Editing a minibinder against EGF-like repeat and discoidin I-like domain-containing protein 3

The target is EGF-like repeat and discoidin I-like domain-containing protein 3 from Branchiostoma floridae.

Target sequence: MESGAIPDGHITASTTHPDCATSKARPHSLEESLTSQGGWAGAWCAAHPLNTNQWLQVDVGAETTVAGVITQGRSSDTYLQRVTSYKLRFSRDGSTWSTYLDKLGREKVFSGNTDQDTEVRHLLDPLVTARYVRFWPQTWTGHISMRVEVLGQDCTGD

Starting binder: MIEELIELLEEFEREAKDDPSARLVAKSHRDTYREILKQRPGSKKYERRVAGLIADIRLSLAYLRRKNQ

This is the structural model for those sequences.
Amino acid sequence: MESGAIPDGHITASTTHPDCATSKARPHSLEESLTSQGGWAGAWCAAHPLNTNQWLQVDVGAETTVAGVITQGRSSDTYLQRVTSYKLRFSRDGSTWSTYLDKLGREKVFSGNTDQDTEVRHLLDPLVTARYVRFWPQTWTGHISMRVEVLGQDCTGD
Amino acid sequence: MIEELIELLEEFEREAKDDPSARLVAKSHRDTYREILKQRPGSKKYERRVAGLIADIRLSLAYLRRKNQ
């Protein structure tokens, strides 16, 4: 398996809560001890207001065939926060976006996380060629907080 | 602490009733509350989770009130 590490500057968001950081959106990021320093939370978390206009964007570095996604909730036994359903948007250029559709031509709603740490994986059929992937939370428990991964065609195995 | 949490939940739900975005937030808080109730009352985990949700609702409520000005 290739290293799945995406440089911190390649993960951006609509907003980020002061206790959180987009660099913590990586799978299996851990919540740190409580300190006065920001960015200690074990996930990316949106800032207030919490609404369906929040998003987390992954730049995979080049146009690639996206085969799927993985999500986790916030790495915390105290803060029960997770995205429970979301949509996906894709872009080749960062400006023109397409929303992933279901078989009836409606925007696909993916089931998200039901606990804090279990990875939930979705494979895409059809596959999508894109460079930018936006996770677009629709429902959540506690707060809009998530850890994510984008699976390229080579990352799903041969 | 549980009494304060319940009062804040209900207060937020009342103020959010006519705002679809705020209703989603209210539902998320209520869902977390239900999950907390699965823990043994008085345990350290229960108390931390109650305190965390109180803080979250207070922030949500402050934002909602600014929006409504």

All structures and effects on binding here are computational predictions, not measurements.

1. With L24Q, the binder is predicted to end up binding better than the starting design. Leu24, on the binder's second helix, rests against the target's Trp140. Glutamine keeps that contact and adds a hydrogen bond to the backbone of the target's Gln138, so its polar tip probably accounts for the gain. Binder Thr32 also gains a hydrogen bond to the target's Leu80 backbone. The edit is carried forward.

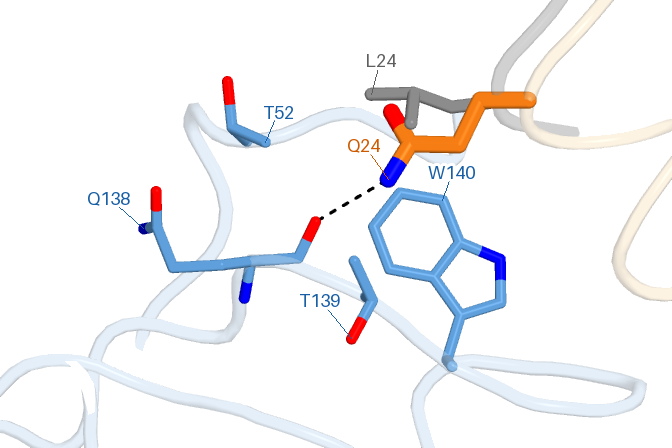
L24Q near the target's Gln138 and Trp140, with the old side chain in gray, the new one in orange and target residues in blue. Throughout, dashed lines are the polar contacts of just the one model drawn; a bond that most other predictions lack is treated as absent in the text.

2. For K45R with S60I, the computed call is far worse than the best design so far. On the binder's third helix, Lys45 forms a salt bridge with the target's Asp77, while Ser60 only grazes the target's His48. The mutant has no reliable modelled pose. Arginine preserves the charge, which makes the bulkier isoleucine a suspect, but the edits are not separated. Both are dropped.

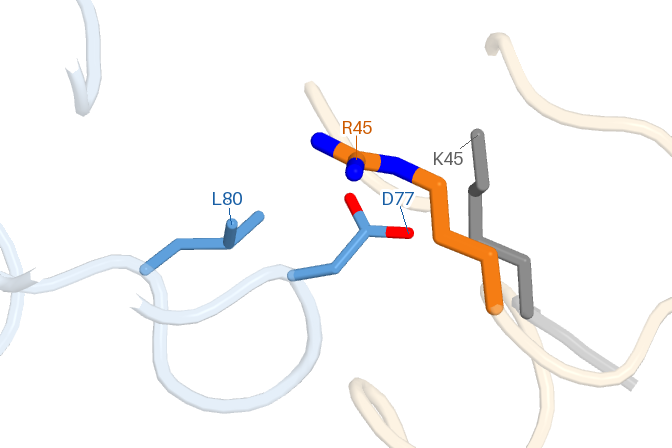
K45R near the target's Asp77 and Leu80, with the mutant laid onto the earlier design's pose.

3. Following E35V and D56P, the target is expected to be bound far more weakly, and no dependable pose emerges. Valine cannot reproduce the salt bridge from binder Glu35 to the target's Arg82. Proline removes the side chain through which binder Asp56 hydrogen bonds to the target's Gln81, and it may also distort the third helix. Neither edit stays.

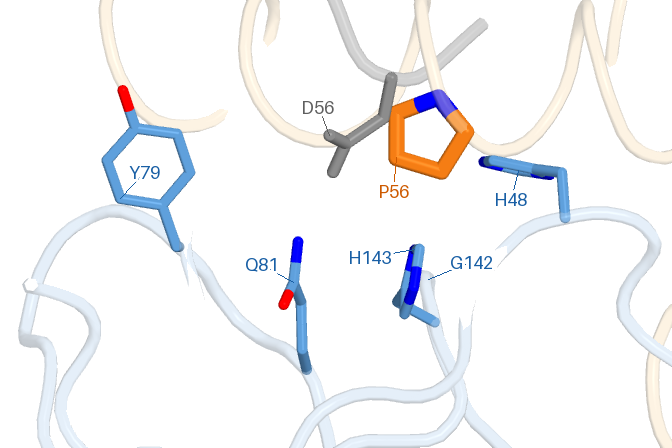
D56P near the target's Tyr79, Gln81 and His143.

4. The mutant carrying I36L and S60T is classed as strongly affinity-reducing in the prediction. Binder Ile36 and Ser60 make only glancing contact with the target's Leu80 and His48, respectively. Both edits are conservative, yet the mutant cannot be placed with confidence, and the old contacts do not explain why. Both are discarded.

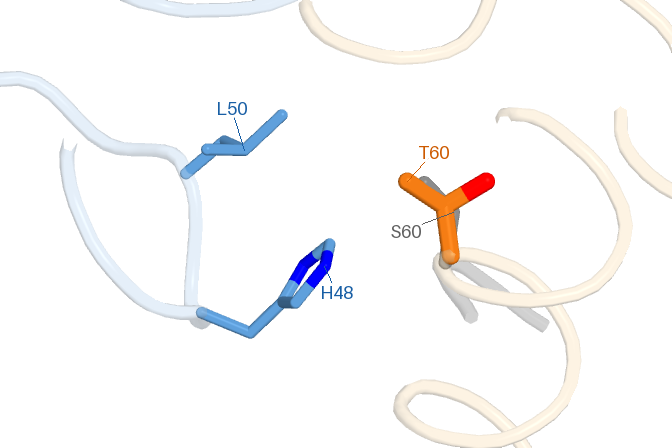
S60T near the target's His48 and Leu50.

5. In the S28A and D56W variant, the modelled bond with the target is far weaker than in the best design so far, and the pose is uncertain. Binder Ser28 lies against the target's Trp140 and Thr141, with a backbone-to-backbone hydrogen bond to Gly142. Alanine could in principle keep that bond but lacks the hydroxyl, while tryptophan may be too large to replace Asp56 beside the target's Gln81. The pair is set aside.

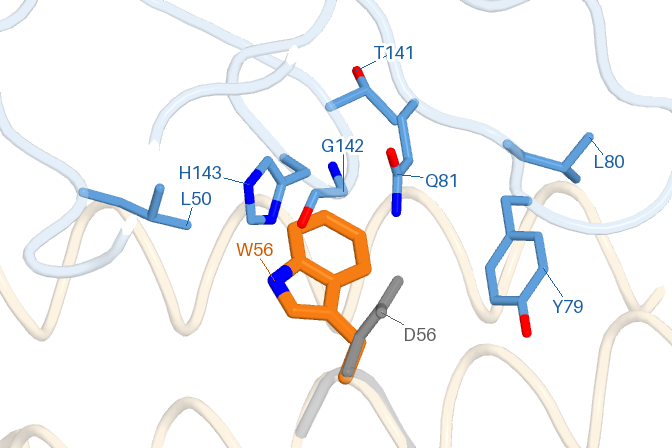
D56W near the target's Tyr79, Gln81 and His143, with the mutant laid onto the earlier design's pose.

6. As for S60F alone, the binder ends up with far worse predicted binding and no trustworthy pose. This time position 60 is clearly responsible. Although serine scarcely reaches the target's His48, a light contact need not mean spare room, and a phenyl ring may crowd that loop. Ser60 stays.

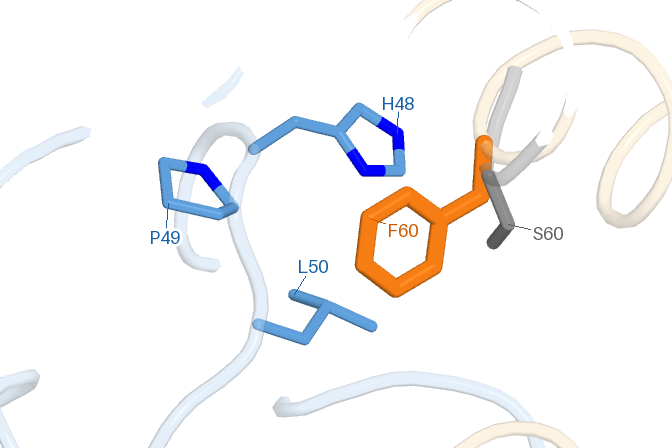
S60F near the target's His48, Pro49 and Leu50.

7. The predicted call on S28Y with R49S is far worse, with no convincing pose. Tyrosine puts a large ring where binder Ser28 closely approaches the target's Trp140 to Gly142. Serine is probably too short to replace binder Arg49, which lies along the target's Thr78 and Leu80 and engages Asp77 through a salt bridge and a hydrogen bond to its backbone. Either could be costly, and neither is kept.

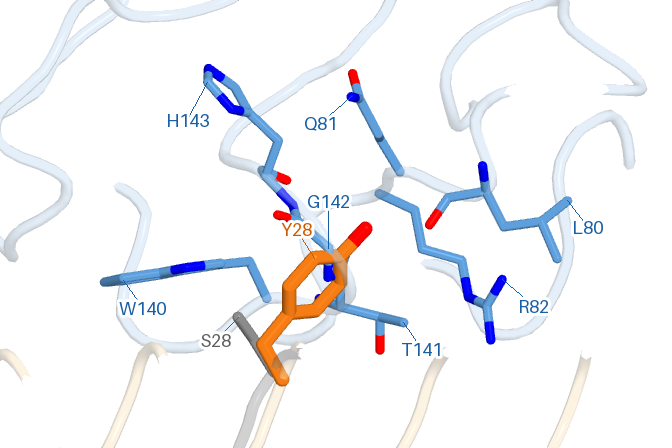
S28Y near the target's Trp140, Thr141 and Gly142, with the mutant laid onto the earlier design's pose.

8. Following R49Y and L59E, both on the third helix, the target is predicted to be bound far better than by the best design so far. Tyr49 gives up arginine's polar links but lies against the target's Asp77, Thr78 and Leu80. Where Leu59 merely leaned on the target's His48, Glu59 contacts and hydrogen bonds to both His17 and His48, a natural pairing of carboxylate and histidines. Binder Lys45 loses contact with the target's Asp77, and binder Arg48 loses a salt bridge to it, so charge pairing there appears dispensable. The edits share the credit and are carried forward.

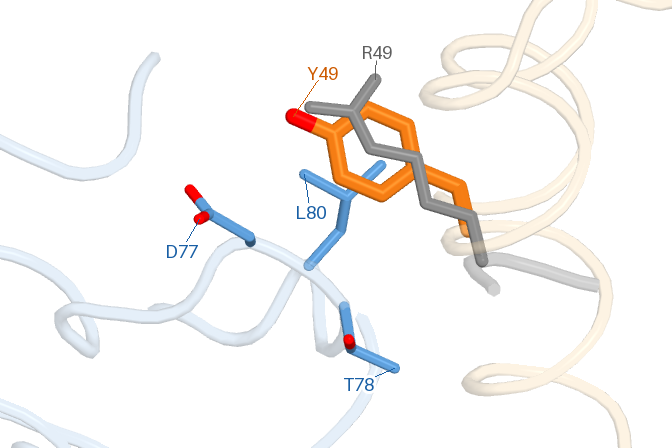
R49Y near the target's Asp77, Thr78 and Leu80.

9. The mutant with A55H and D56Y is classed as affinity-enhancing by computation. Binder Ala55 hardly reaches the target's Tyr79, whereas histidine settles against it. Asp56 touches Tyr79 and hydrogen bonds to the target's Gln81. Tyr56 trades that bond for one to the target's Arg74 and spreads across His17, Tyr79, Gln81 and His143. Rings seem to suit this aromatic, polar patch, although the earlier tryptophan mutant warns that not every ring need fit. Both edits are kept, their separate shares unknown.

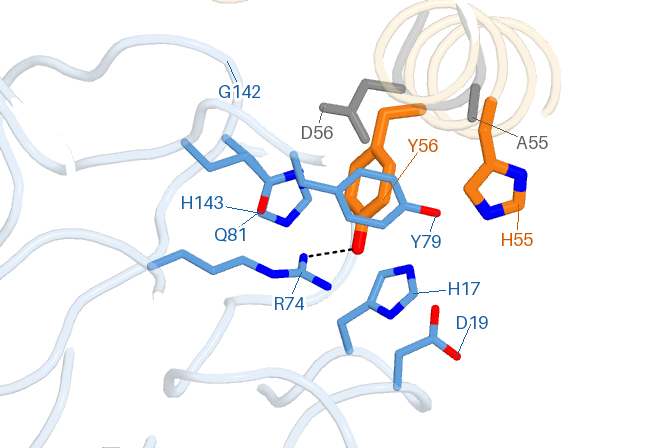
D56Y and A55H near the target's His17, Arg74, Tyr79, Gln81 and His143.

10. In the S21G and Q24L variant, the bond with the target is computed to be far weaker. Binder Ser21 hydrogen bonds to the target's Leu50 backbone, but glycine makes no lasting contact. Leu24 still meets the target's Trp140 but cannot bond to the Gln138 backbone, and binder Thr32 loses its bond to the target's Leu80. This reverses the gains of mutant 1, and glycine may also loosen the helix. Both edits are dropped.

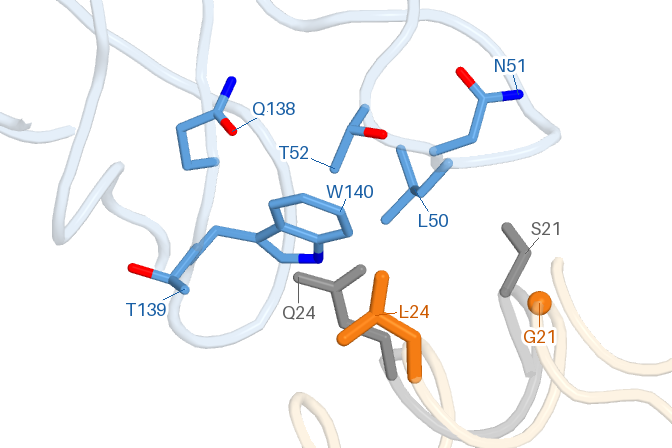
Q24L and S21G near the target's Leu50, Gln138 and Trp140.

11. As for Y56F with S60F, the binder is expected to bind far worse. Without the hydroxyl, Phe56 loses the hydrogen bond to the target's Arg74 and touches only Tyr79 and Gln81. Phe60 meets the target's His48, Leu50 and His143 but sacrifices the hydrogen bond that Ser60 now makes to His48. Binder Ser28 and Thr32 also lose bonds to the target's backbone. Since S60F is harmful alone, the hydroxyl's worth remains unclear. Neither edit is retained.

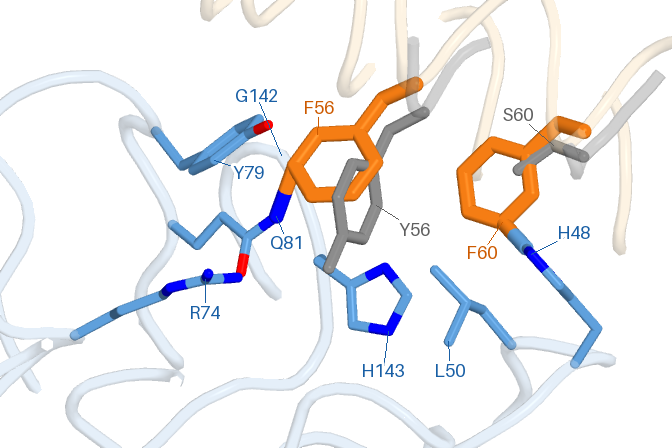
Y56F and S60F near the target's His48, Leu50, Arg74 and Tyr79.

12. For Q24L with G52L, the computed call is far worse. Leu24 touches the target's Thr52 instead of Trp140 and Gln138. Binder Gly52 only brushes the target's Thr78 and Tyr79, and leucine presses against both. Meanwhile, on the second helix, Ser28 loses its backbone bond to the target's Gly142, and Thr32 and Glu35 lose interactions with Leu80. The added bulk may wedge the partners apart, though losing Gln24 probably contributes. The pair is discarded.

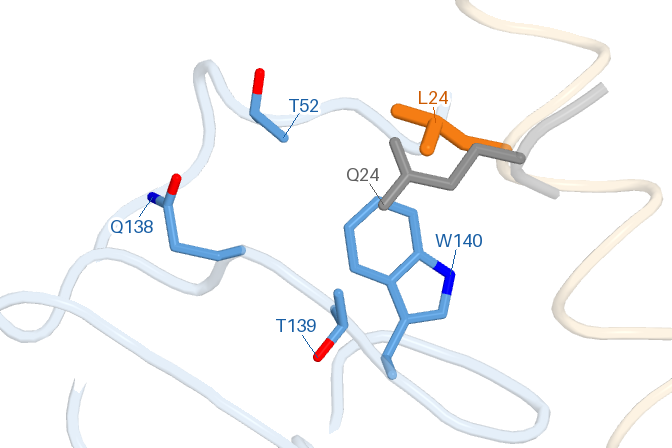
Q24L near the target's Thr52, Gln138 and Trp140.

13. Following S60F alone, now on the current background, the target is predicted to be bound far worse than by the best design so far. The ring contacts the target's His48 and Leu50, and binder Glu59 gains contact with the target's His17. However, the hydrogen bonds from Ser60 to His48 and from Thr32 to the target's Leu80 disappear. Extra hydrophobic contact seems a poor exchange for a small polar side chain here, so Ser60 remains.

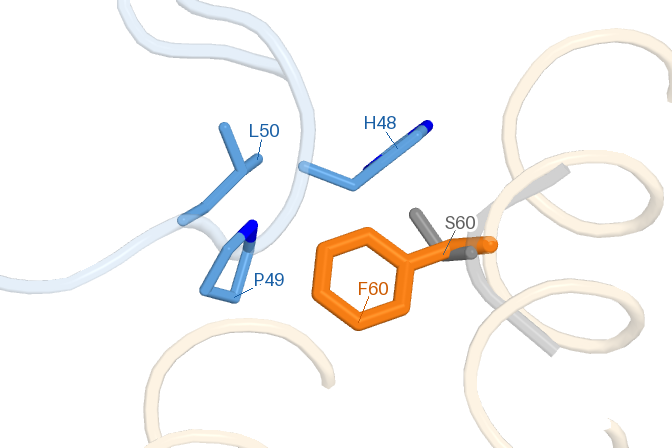
S60F near the target's His48, Pro49 and Leu50.

14. The mutant with Y49N and S60N is classed as affinity-reducing in the prediction. Asn49 hydrogen bonds to the backbone of the target's Asp77 and Thr78, but of tyrosine's packing it keeps only Leu80. Asn60 still bonds to the target's His48, while binder Glu59 no longer does. Binder Arg48 loses its bond to the target's Asp77 backbone, and contacts shift along the second helix. The new hydrogen bonds apparently do not repay these losses, and both edits are dropped.

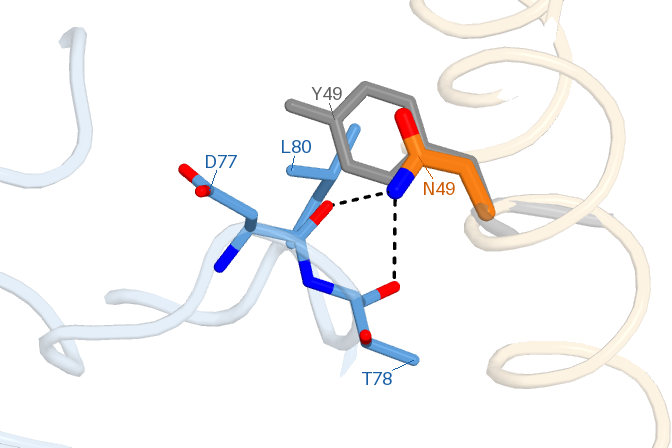
Y49N near the target's Asp77, Thr78 and Leu80.

15. In the Q24A and S60N variant, the modelled bond with the target is far weaker. Ala24 is too short to hold the target's Trp140 or Gln138. Asn60 again bonds to the target's His48 while Glu59 loses that bond, hinting that the two binder residues compete. Binder Tyr56 also loses contact with the target's His17, and Thr32 its bond to Leu80. Neither edit stays.

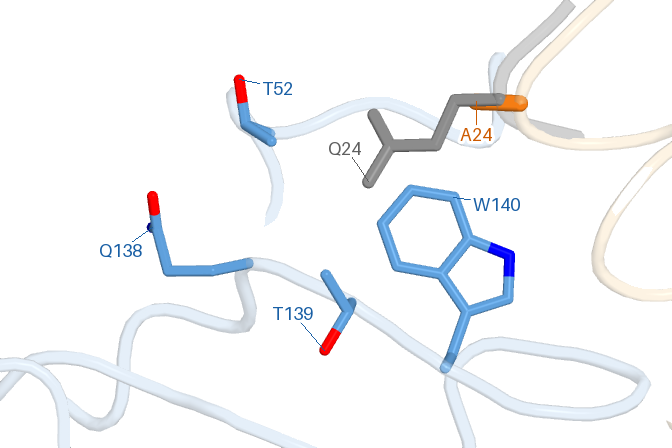
Q24A near the target's Gln138 and Trp140.

16. As for E59D, the binder is predicted to bind about as well as before. The shorter aspartate stops packing against the target's His48 but still hydrogen bonds to His17 and His48. The carboxylate therefore seems to matter more than the length of the side chain. With no clear gain, Glu59 is retained.

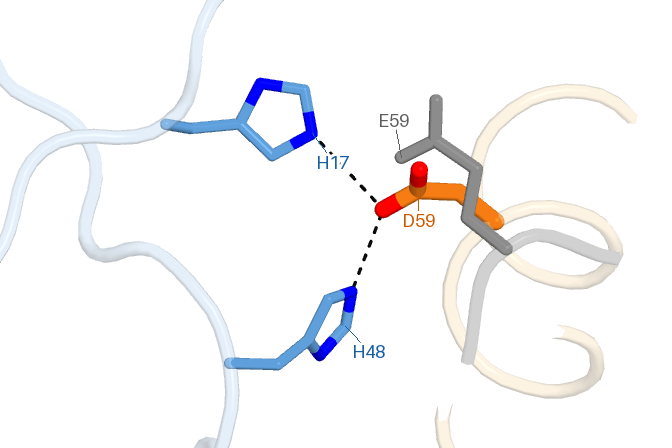
E59D near the target's His17 and His48.

17. The computed call on S21D with T32A is better than the best design so far. Asp21 exchanges serine's bond to the target's Leu50 backbone for contact with Asn51. Ala32 gives up threonine's hydrogen bonds to the target's Leu80 and Gly142 and is left only skimming the surface, so those bonds are evidently not essential. Binder Asp31 gains contact with the target's Thr141, and binder Arg48 with Asp77. The second helix may sit more comfortably, but the contacts do not clearly explain the gain or assign it to one edit. Both are kept.

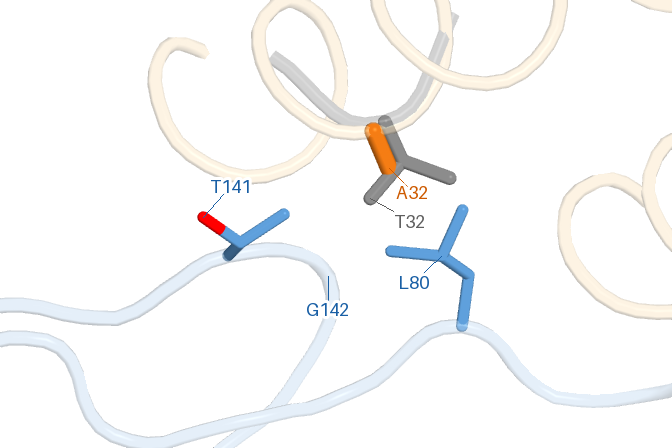
T32A near the target's Leu80, Thr141 and Gly142.

Mutant 17 is the best design overall, carrying S21D, L24Q, T32A, R49Y, A55H, D56Y and L59E. Its modelled interface is confident, and it is predicted to bind far better than the starting design.

Final binder: MIEELIELLEEFEREAKDDPDARQVAKSHRDAYREILKQRPGSKKYERYVAGLIHYIRESLAYLRRKNQ

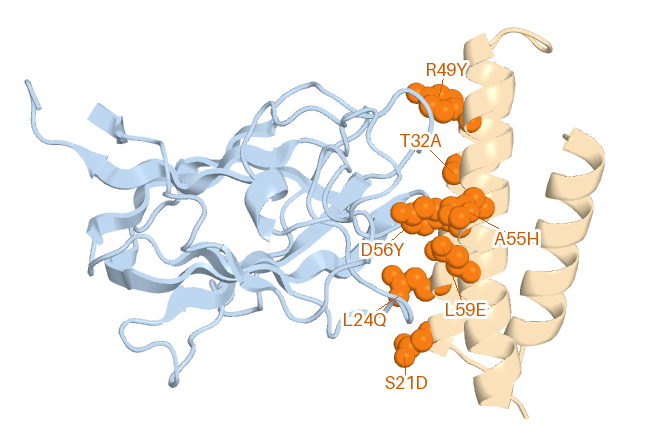
The final complex, with the target in pale blue, the binder in pale orange and side chains that differ from the start as orange spheres.

On the binder's second helix, the predictions favor glutamine at 24, which both packs on the target's Trp140 and bonds to the Gln138 backbone. A small Ser28 fits against the target's Trp140 to Gly142, while Glu35 pairs with Arg82. Asp21 and Ala32 are favored as a pair.

On the third helix, they favor tyrosine at 49 over the target's Asp77, Thr78 and Leu80, histidine at 55 against Tyr79, and tyrosine at 56 reaching Arg74. Position 59 suits either acidic residue, bridging the target's His17 and His48. Most of these preferences come from paired edits.

The clearest things to avoid are phenylalanine at binder position 60, where serine fares best, and leucine in place of Gln24. With less certainty, the predictions also disfavor alanine at 24, bulk at 28 or 52, short side chains at 49 and proline at 56.